Biochemist: A lone histidine sits among the many leucines of this site on our target, the flagellar protein FlgN from Bacillaceae.

The target sequence is: MKSEKLIDTLNKLLALHQSLHKLGTQKTEVIKKGDIEALSSILKDENKHVMAINKLEEERKQQVMRLVSGHAIKGDEPTLTDVIEGLSSEEADKLVSLRDQLYTQLEELKSINTLNQELVYSSLQFVNYSLDLLMPRTQNMNYNKPTNKGQAEPVKRSVFDSKA

The starting minibinder, 77 residues long, is: NEEVLEVILELLDNMLKQFRAQASLELQIAKDNGIDVDKVKKKIREFIEEYEEQKEELKEVLAKAKKKKKKKDDDED

This is the structural model for those sequences.
């Protein structure tokens, strides 16, 4: 099959992204436990996955360019549609399926990474309080704030002066 | 707690590396689906900038914590 290498590369990318998502869910649990050693270990595994993804992404780009090099392409850069025009119906269906699965995995990975970032930020506020430091939480991005708003006025400050 | 801050810095750095590693594939899929590529590029850039800002803020907190610890050690002489 002309697209065999590309299909193989996309399958490997999909597996790596699925594995990253699993590491992301494990990361959520170790952040909640405050298990710094386990977190550090997961981060090392994640870095290895990113290195492999970078290598496979370079291979994917080259394989796409090779598959379209004998064909007229519409636009400035080749797309999956450009690759499919030179392929059998079976190969085209497989590539579209892999693309759709990769899109889903990218969205799921963004979601778990966002959750983990928010958990870390909440934990960081606790650490900053312990270090007698304040970290500004000013945002200029269009995303949801942490949802710690279950109470209209959660604590009336009891005036107990620790210096007394 | 310096260990905690350093591991959190590594976490943010790994998230940035993931976003950058996935950017090319995400943009190609957007183009295939007729999605505005410039809009997707802008969102990726904003995402990276937000995490870079958080990383820089954490570095300042870590530097401040190290300075405070050094000052405490000097006072105990």
């Amino acid at each position: 099959m002309k697209s065999e290498k590309l299909i193989d590369t996309l399958n490997k990318l999909l597996a790596l992204h699925q594995s990253l998502h699993k590491l992301g869910t494990q990361k959520t649990e170790v952040i909640k436990k405050g298990d710094i050693e386990a977190l550090s270990s997961i981060l090392k595994d994640e870095n290895k996955h990113v290195m492999a993804i970078n290598k496979l992404e370079e291979e994917r780009k080259q394989q796409v360019m090779r598959l379209v090099s004998g064909h007229a392409i519409k636009g400035d850069e080749p797309t999956l549609t450009d690759v499919i025009e030179g392929l059998s119906s079976e190969e085209a269906d497989k590539l579209v399926s892999l693309r759709d699965q990769l899109y889903t995995q990218l969205e799921e990975l963004k979601s778990i990474n966002t959750l983990n970032q928010e958990l870390v930020y909440s934990s960081l506020q606790f650490v900053n309080y312990s270090l007698d430091l304040l970290m500004p939480r000013t945002q200029n991005m269009n995303y949801n704030k942490p949802t710690n708003k279950g109470q209209a006025e959660p604590v009336k400050r009891s005036v107990f002066d620790s210096k007394a | 707690n310096e260990e905690v801050l350093e591991v959190i810095l590594e976490l943010l750095d790994n998230m940035l590396k993931q976003f950058r590693a996935q950017a090319s594939l995400e943009l190609q899929i957007a183009k295939d689906n007729g999605i505005d590529v410039d809009k997707v590029k802008k969102k990726i850039r904003e995402f990276i900038e937000e995490y870079e800002e958080q990383k820089e803020e954490l570095k300042e907190v870590l530097a401040k914590a190290k300075k405070k610890k050094k000052k405490k050690d000097d006072d105990e002489d």

How should I read the comparisons?

Structural biologist: Every structure and outcome here is a computed prediction, untested by experiment. Each design mutates the binder and is compared with the baseline, the best design so far.

Biochemist: Is binding gained or reduced with Gln18 to Arg?

Structural biologist: Gln18, in the binder's first helix, rests against target Leu20 and Val50 and hydrogen-bonds to Asn113. Predicted binding is sharply reduced. The mutant has no reliable placement on the target, so I can only infer that a long, charged side chain fits this partly greasy spot badly.

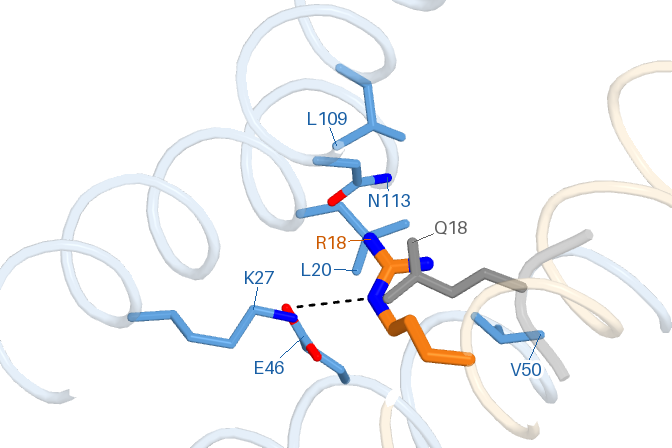
Gln18 to Arg, with the old side chain gray, the new one orange, and target residues including Leu20, Val50 and Asn113 blue. These views use one predicted model apiece and draw its polar contacts as dashes; the text goes by what most predictions agree on, which may be fewer bonds.

Biochemist: Would Asn14 to Ser with Leu25 to His make the binder better?

Structural biologist: In the first helix, Asn14 bonds to the backbone of target Leu43, and Leu25 lies against target Arg60, Leu102 and Leu106. Probably not; it looks far worse in the prediction. Ser14 bonds to target Glu46, while His25 meets target Leu13, His17 and Leu106. A polar ring among leucines may be the cost, but neither mutation is tested alone.

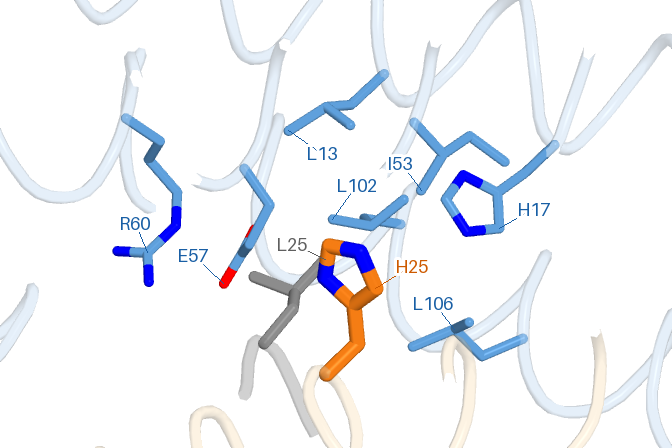
Leu25 to His, with target Leu13, His17, Arg60, Leu102 and Leu106.

Biochemist: I only have budget for variants that improve binding. Does Glu10 to Met qualify?

Structural biologist: Glu10, in the first helix, leans on target Leu43. It doesn't qualify; computed binding is flat. Methionine touches the same leucine, so the glutamate's carbon stem may already suffice.

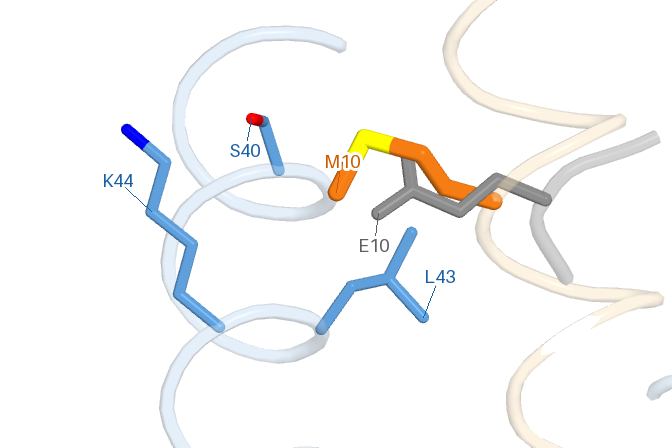
Glu10 to Met, with target Ser40, Leu43 and Lys44.

Biochemist: Does Ala21 to Leu with Phe47 to Ile improve binding, or is it a liability?

Structural biologist: Ala21, in the first helix, grazes target Val50, Ile53, Asn54 and Glu57; Phe47, in the second, grazes target Met141. It's a predicted liability. Leu21 settles against the first three, and Ile47 has no lasting partner. Binder Gln18 and Leu25 both lose contacts, so extra bulk at 21 may displace them, though either mutation could be responsible.

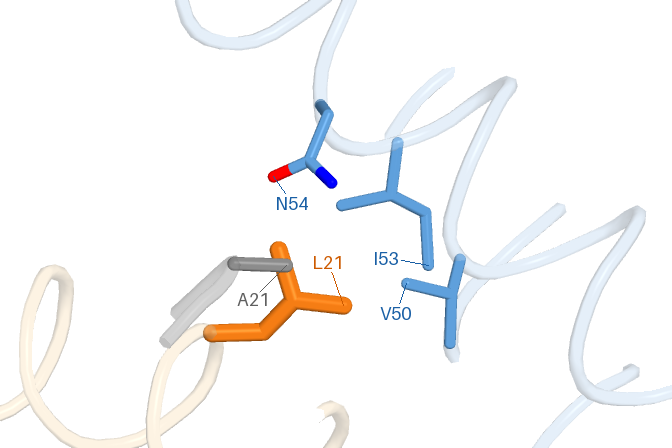
Ala21 to Leu, with target Val50, Ile53 and Asn54.

Biochemist: Is Phe19 to Tyr with Lys68 to Arg an upgrade?

Structural biologist: Phe19, in the first helix, only brushes target Asn113, as Lys68, in the second, does target Leu131. It's modelled as more of a sidegrade. Tyr19 reaches target Lys110 and Arg68 still skims Leu131, so these conservative swaps probably add too little.

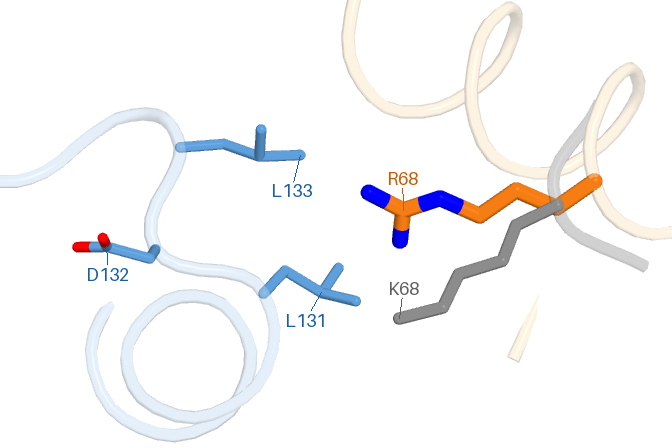
Lys68 to Arg, with target Leu131, Asp132 and Leu133.

Biochemist: How would Phe47 to Lys change the interaction with the target?

Structural biologist: Phe47 has only that glancing contact with target Met141. The mutation is predicted to strengthen binding, and this design becomes the baseline. Lys47 hydrogen-bonds to target Gln117, as binder Glu50 now does. Further along, binder Val61 meets target Leu124 and binder Lys64 bonds to target Asn128. A flexible donor probably suits the glutamine's amide and helps seat the second helix.

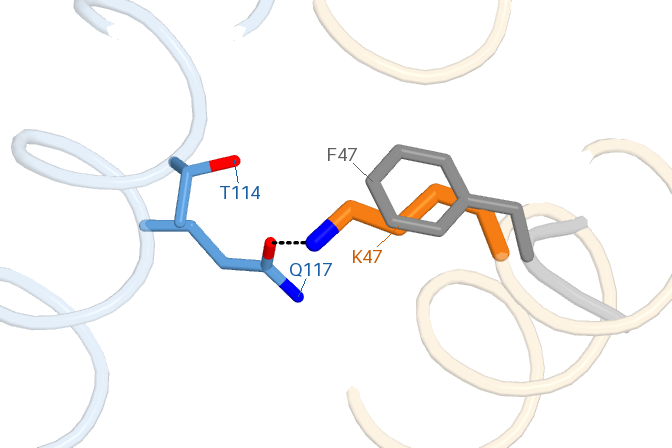
Phe47 to Lys, with target Thr114 and Gln117.

Biochemist: Is binding gained or reduced with Val4 to Leu?

Structural biologist: Val4, early in the first helix, sits on target Ile36. Neither; predicted binding is unchanged. Leucine keeps that partner and binder Glu3 joins in, but valine apparently covers the patch well enough.

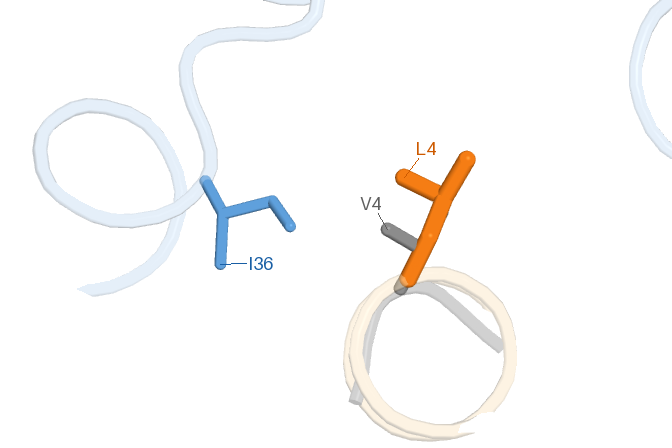
Val4 to Leu, with target Ile36.

Biochemist: Would Glu50 to Ala with Leu58 to Met make the binder better?

Structural biologist: In the second helix, Glu50 bonds to target Gln117 and Leu58 rests on target Leu124. Probably not; the modelled design looks worse. Met58 keeps its partner, but Ala50 has none, and binder Lys47 and Gln54 also lose contacts with Gln117. I suspect the disrupted polar cluster, without being able to clear the methionine.

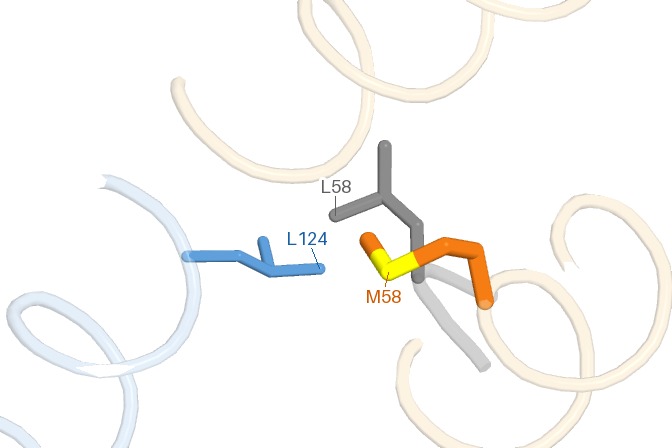
Leu58 to Met, with target Leu124.

Biochemist: Does Gln22 to Pro with Leu25 to Gln qualify for my budget?

Structural biologist: Gln22 lies against target His17 and Leu106, a turn from Leu25 with its target partners Arg60, Leu102 and Leu106. It doesn't; predicted binding falls steeply. No trustworthy arrangement of the complex emerges. Proline could distort the first helix, and glutamine removes a hydrophobic anchor; either might be enough.

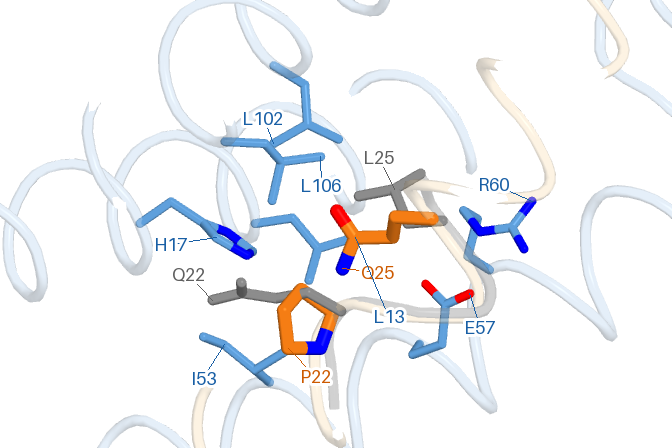
Gln22 to Pro and Leu25 to Gln, with target His17, Arg60, Leu102 and Leu106.

Biochemist: Does Val7 to Leu improve binding, or is it a liability?

Structural biologist: Val7, in the first helix, contacts target Ile36 and Leu39. Neither; it's computed to be neutral. Leucine also reaches target Ser40, a small polar residue that probably offers little hydrophobic reward.

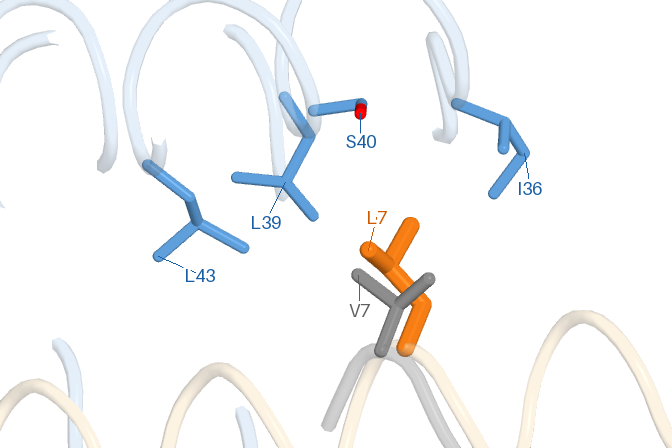
Val7 to Leu, with target Ile36, Leu39, Ser40 and Leu43.

Biochemist: Is Gln22 to Arg with Glu53 to Trp an upgrade?

Structural biologist: Gln22 touches target His17 and Leu106, while Glu53, in the second helix, has no regular partner. No, the prediction is a sidegrade. Arg22 keeps Leu106, and Trp53 finds nothing to hold. Position 22 seems to tolerate another long side chain that suits a helix.

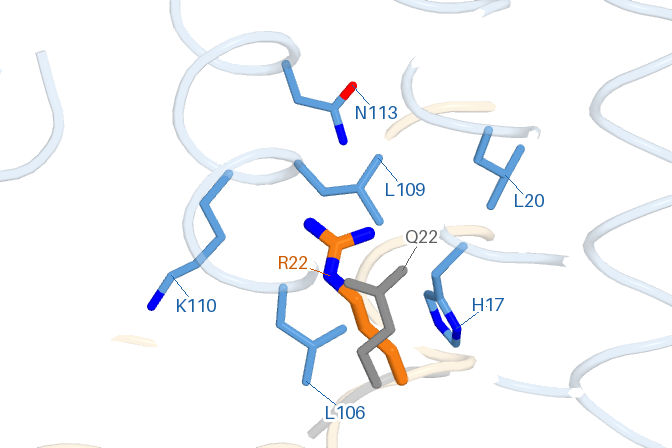
Gln22 to Arg, with target His17, Leu106 and Lys110.

Biochemist: How would Leu12 to Ala with Glu53 to Gln change the interaction?

Structural biologist: Leu12, in the first helix, just skims target Val120, and Glu53 is off the interface. It likely wouldn't change predicted binding. Neither new residue makes a lasting contact, which suggests both positions are peripheral.

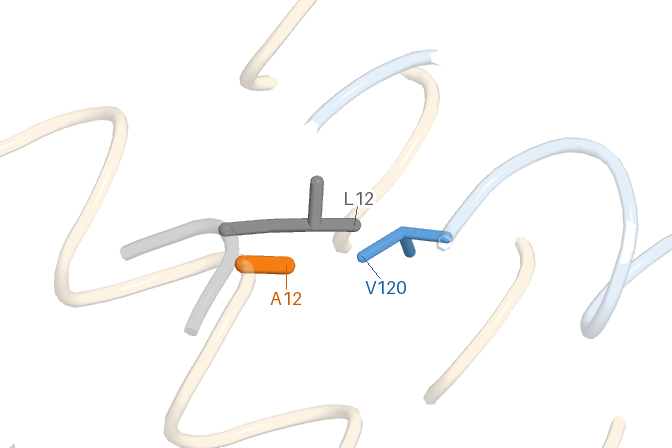
Leu12 to Ala, with target Val120.

Biochemist: Is binding gained or reduced with Ile8 to Phe and Gln28 to Leu?

Structural biologist: Toward opposite ends of the first helix, Ile8 touches target Val120, while Gln28 touches target Thr79 and bonds to Arg60 and the Pro78 backbone. Predicted binding is gained, and both mutations join Lys47 in the baseline. Phe8 spans target Leu39, Val120 and Ser123; Leu28 nestles against target Arg60, Thr79 and Leu80. Broader nonpolar contact plausibly outweighs the lost hydrogen bonds, but I can't divide the credit.

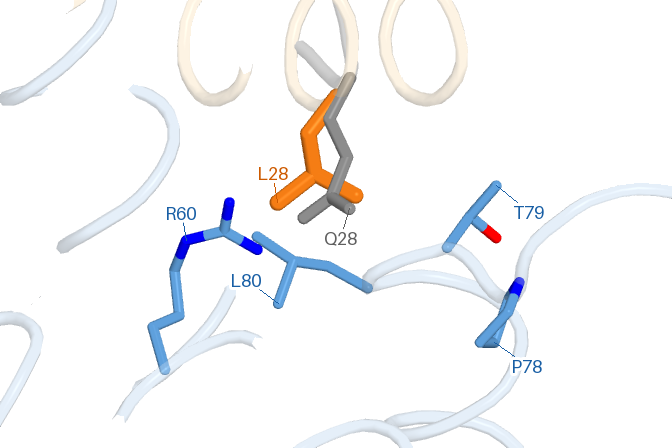
Gln28 to Leu, with target Arg60, Pro78, Thr79 and Leu80.

Biochemist: Would Lys47 to Ser with Gln54 to Ser make the binder better?

Structural biologist: Both second-helix residues bond to target Gln117, and Gln54 also presses against it. Probably not; computed binding looks worse. Ser54 keeps a hydrogen bond, but Ser47 loses touch, and binder Glu50 loses its bond too. Serines are probably too short to sustain this cluster.

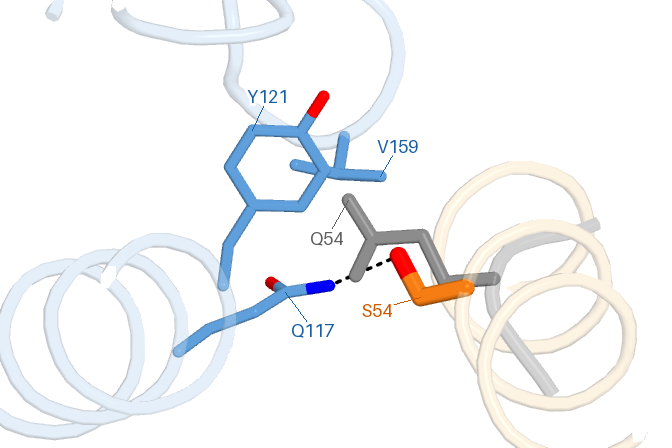
Gln54 to Ser, with target Gln117 and Tyr121.

Biochemist: I'm still paying only for improvements. Does Lys17 to Glu qualify?

Structural biologist: Lys17, in the first helix, lightly brushes target Asn47 and Val50. It doesn't; expected binding is flat. Glu17 only grazes Val50, so charge probably matters little at this edge.

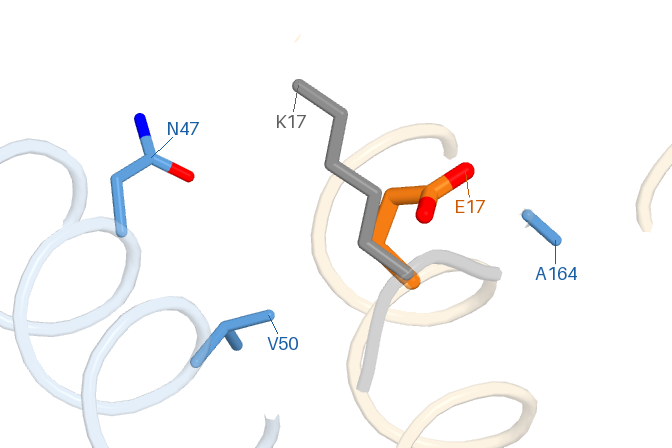
Lys17 to Glu, with target Asn47 and Val50.

Biochemist: Does Tyr51 to Leu with Lys68 to Leu improve binding, or is it a liability?

Structural biologist: In the second helix, Tyr51 rests on target Gln117. In this baseline, Lys68 lies along target Leu131, Leu134 and Met135, bonding to those leucines' backbones. The pair improves predicted binding and is carried forward. Leu51 keeps Gln117, and Leu68 keeps Leu134 and Met135. Leucine may suit that greasy patch better than a charged residue, but no new partner explains the gain, and neither mutation is isolated.

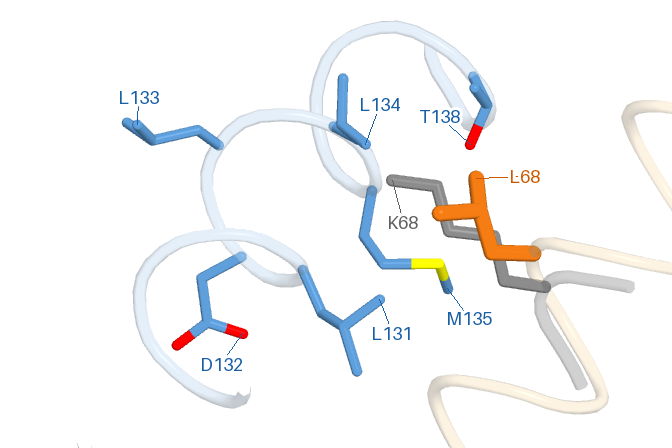
Lys68 to Leu, with target Leu131, Leu134 and Met135.

Biochemist: Is Leu12 to Phe an upgrade?

Structural biologist: Leu12 still hardly reaches target Val120. No, it's a predicted sidegrade. The ring sits more fully on that valine, yet with the alanine design also neutral, size here seems unimportant.

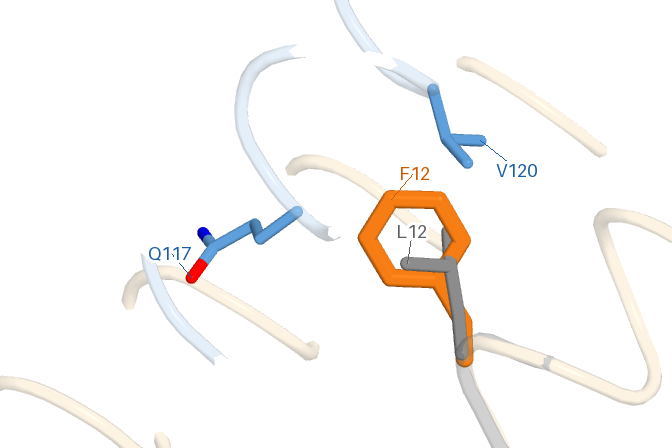
Leu12 to Phe, with target Gln117 and Val120.

Biochemist: How would Lys71 to His change the interaction?

Structural biologist: Lys71, late in the second helix, has no stable partner. Modelled binding likely wouldn't change. His71 meets target Pro136 while binder Glu50 loses its bond to target Gln117; these shifts may cancel, or simply be minor.

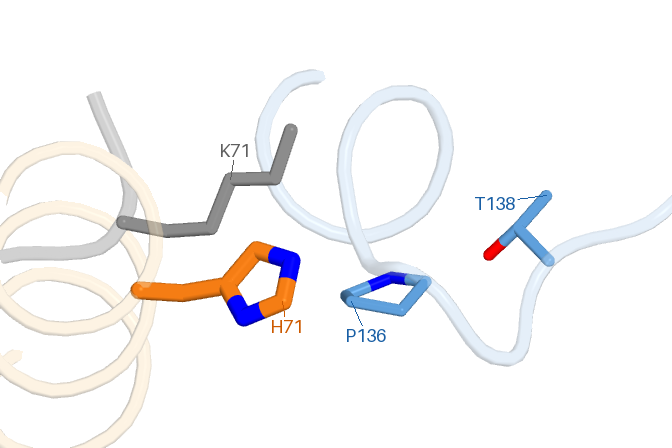
Lys71 to His, with target Pro136 and Thr138.

Biochemist: Which design is best overall?

Structural biologist: The one combining Ile8 to Phe, Gln28 to Leu, Phe47 to Lys, Tyr51 to Leu and Lys68 to Leu. It is predicted to be far better than the start, with a confidently modelled interface.

Its sequence is: NEEVLEVFLELLDNMLKQFRAQASLELLIAKDNGIDVDKVKKKIREKIEELEEQKEELKEVLAKAKKLKKKKDDDED

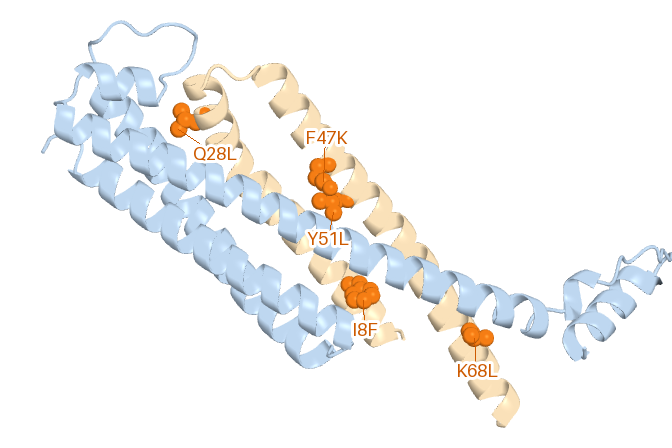
The final complex, with the target pale blue, the binder pale orange and the mutated side chains as orange spheres.

Biochemist: So what does this target want from a binder?

Structural biologist: The predictions favor a first helix with a long hydrophobic face. Binder Val4, Val7, Phe8 and Leu11 cover the patch around target Ile36, Leu39 and Val120. Binder Leu25, Leu28 and Ile29 cover the region around target Arg60, Leu80 and Leu102, with binder Asp32 hydrogen-bonding to the neighboring target loop. Between those patches, the favored binder residues are a neutral glutamine at 18 and, tentatively, a small alanine at 21.

On the second helix, they favor long polar side chains at 47, 50 and 54 around target Gln117, with nonpolar ones at 51, 58, 61 and 68 running toward target Met135. They argue against arginine at 18 and, from paired mutations only, against proline at 22, polar residues at 25 and shortening the polar partners of Gln117. Extra bulk at binder positions 4, 7, 12 or 53 brings no predicted benefit.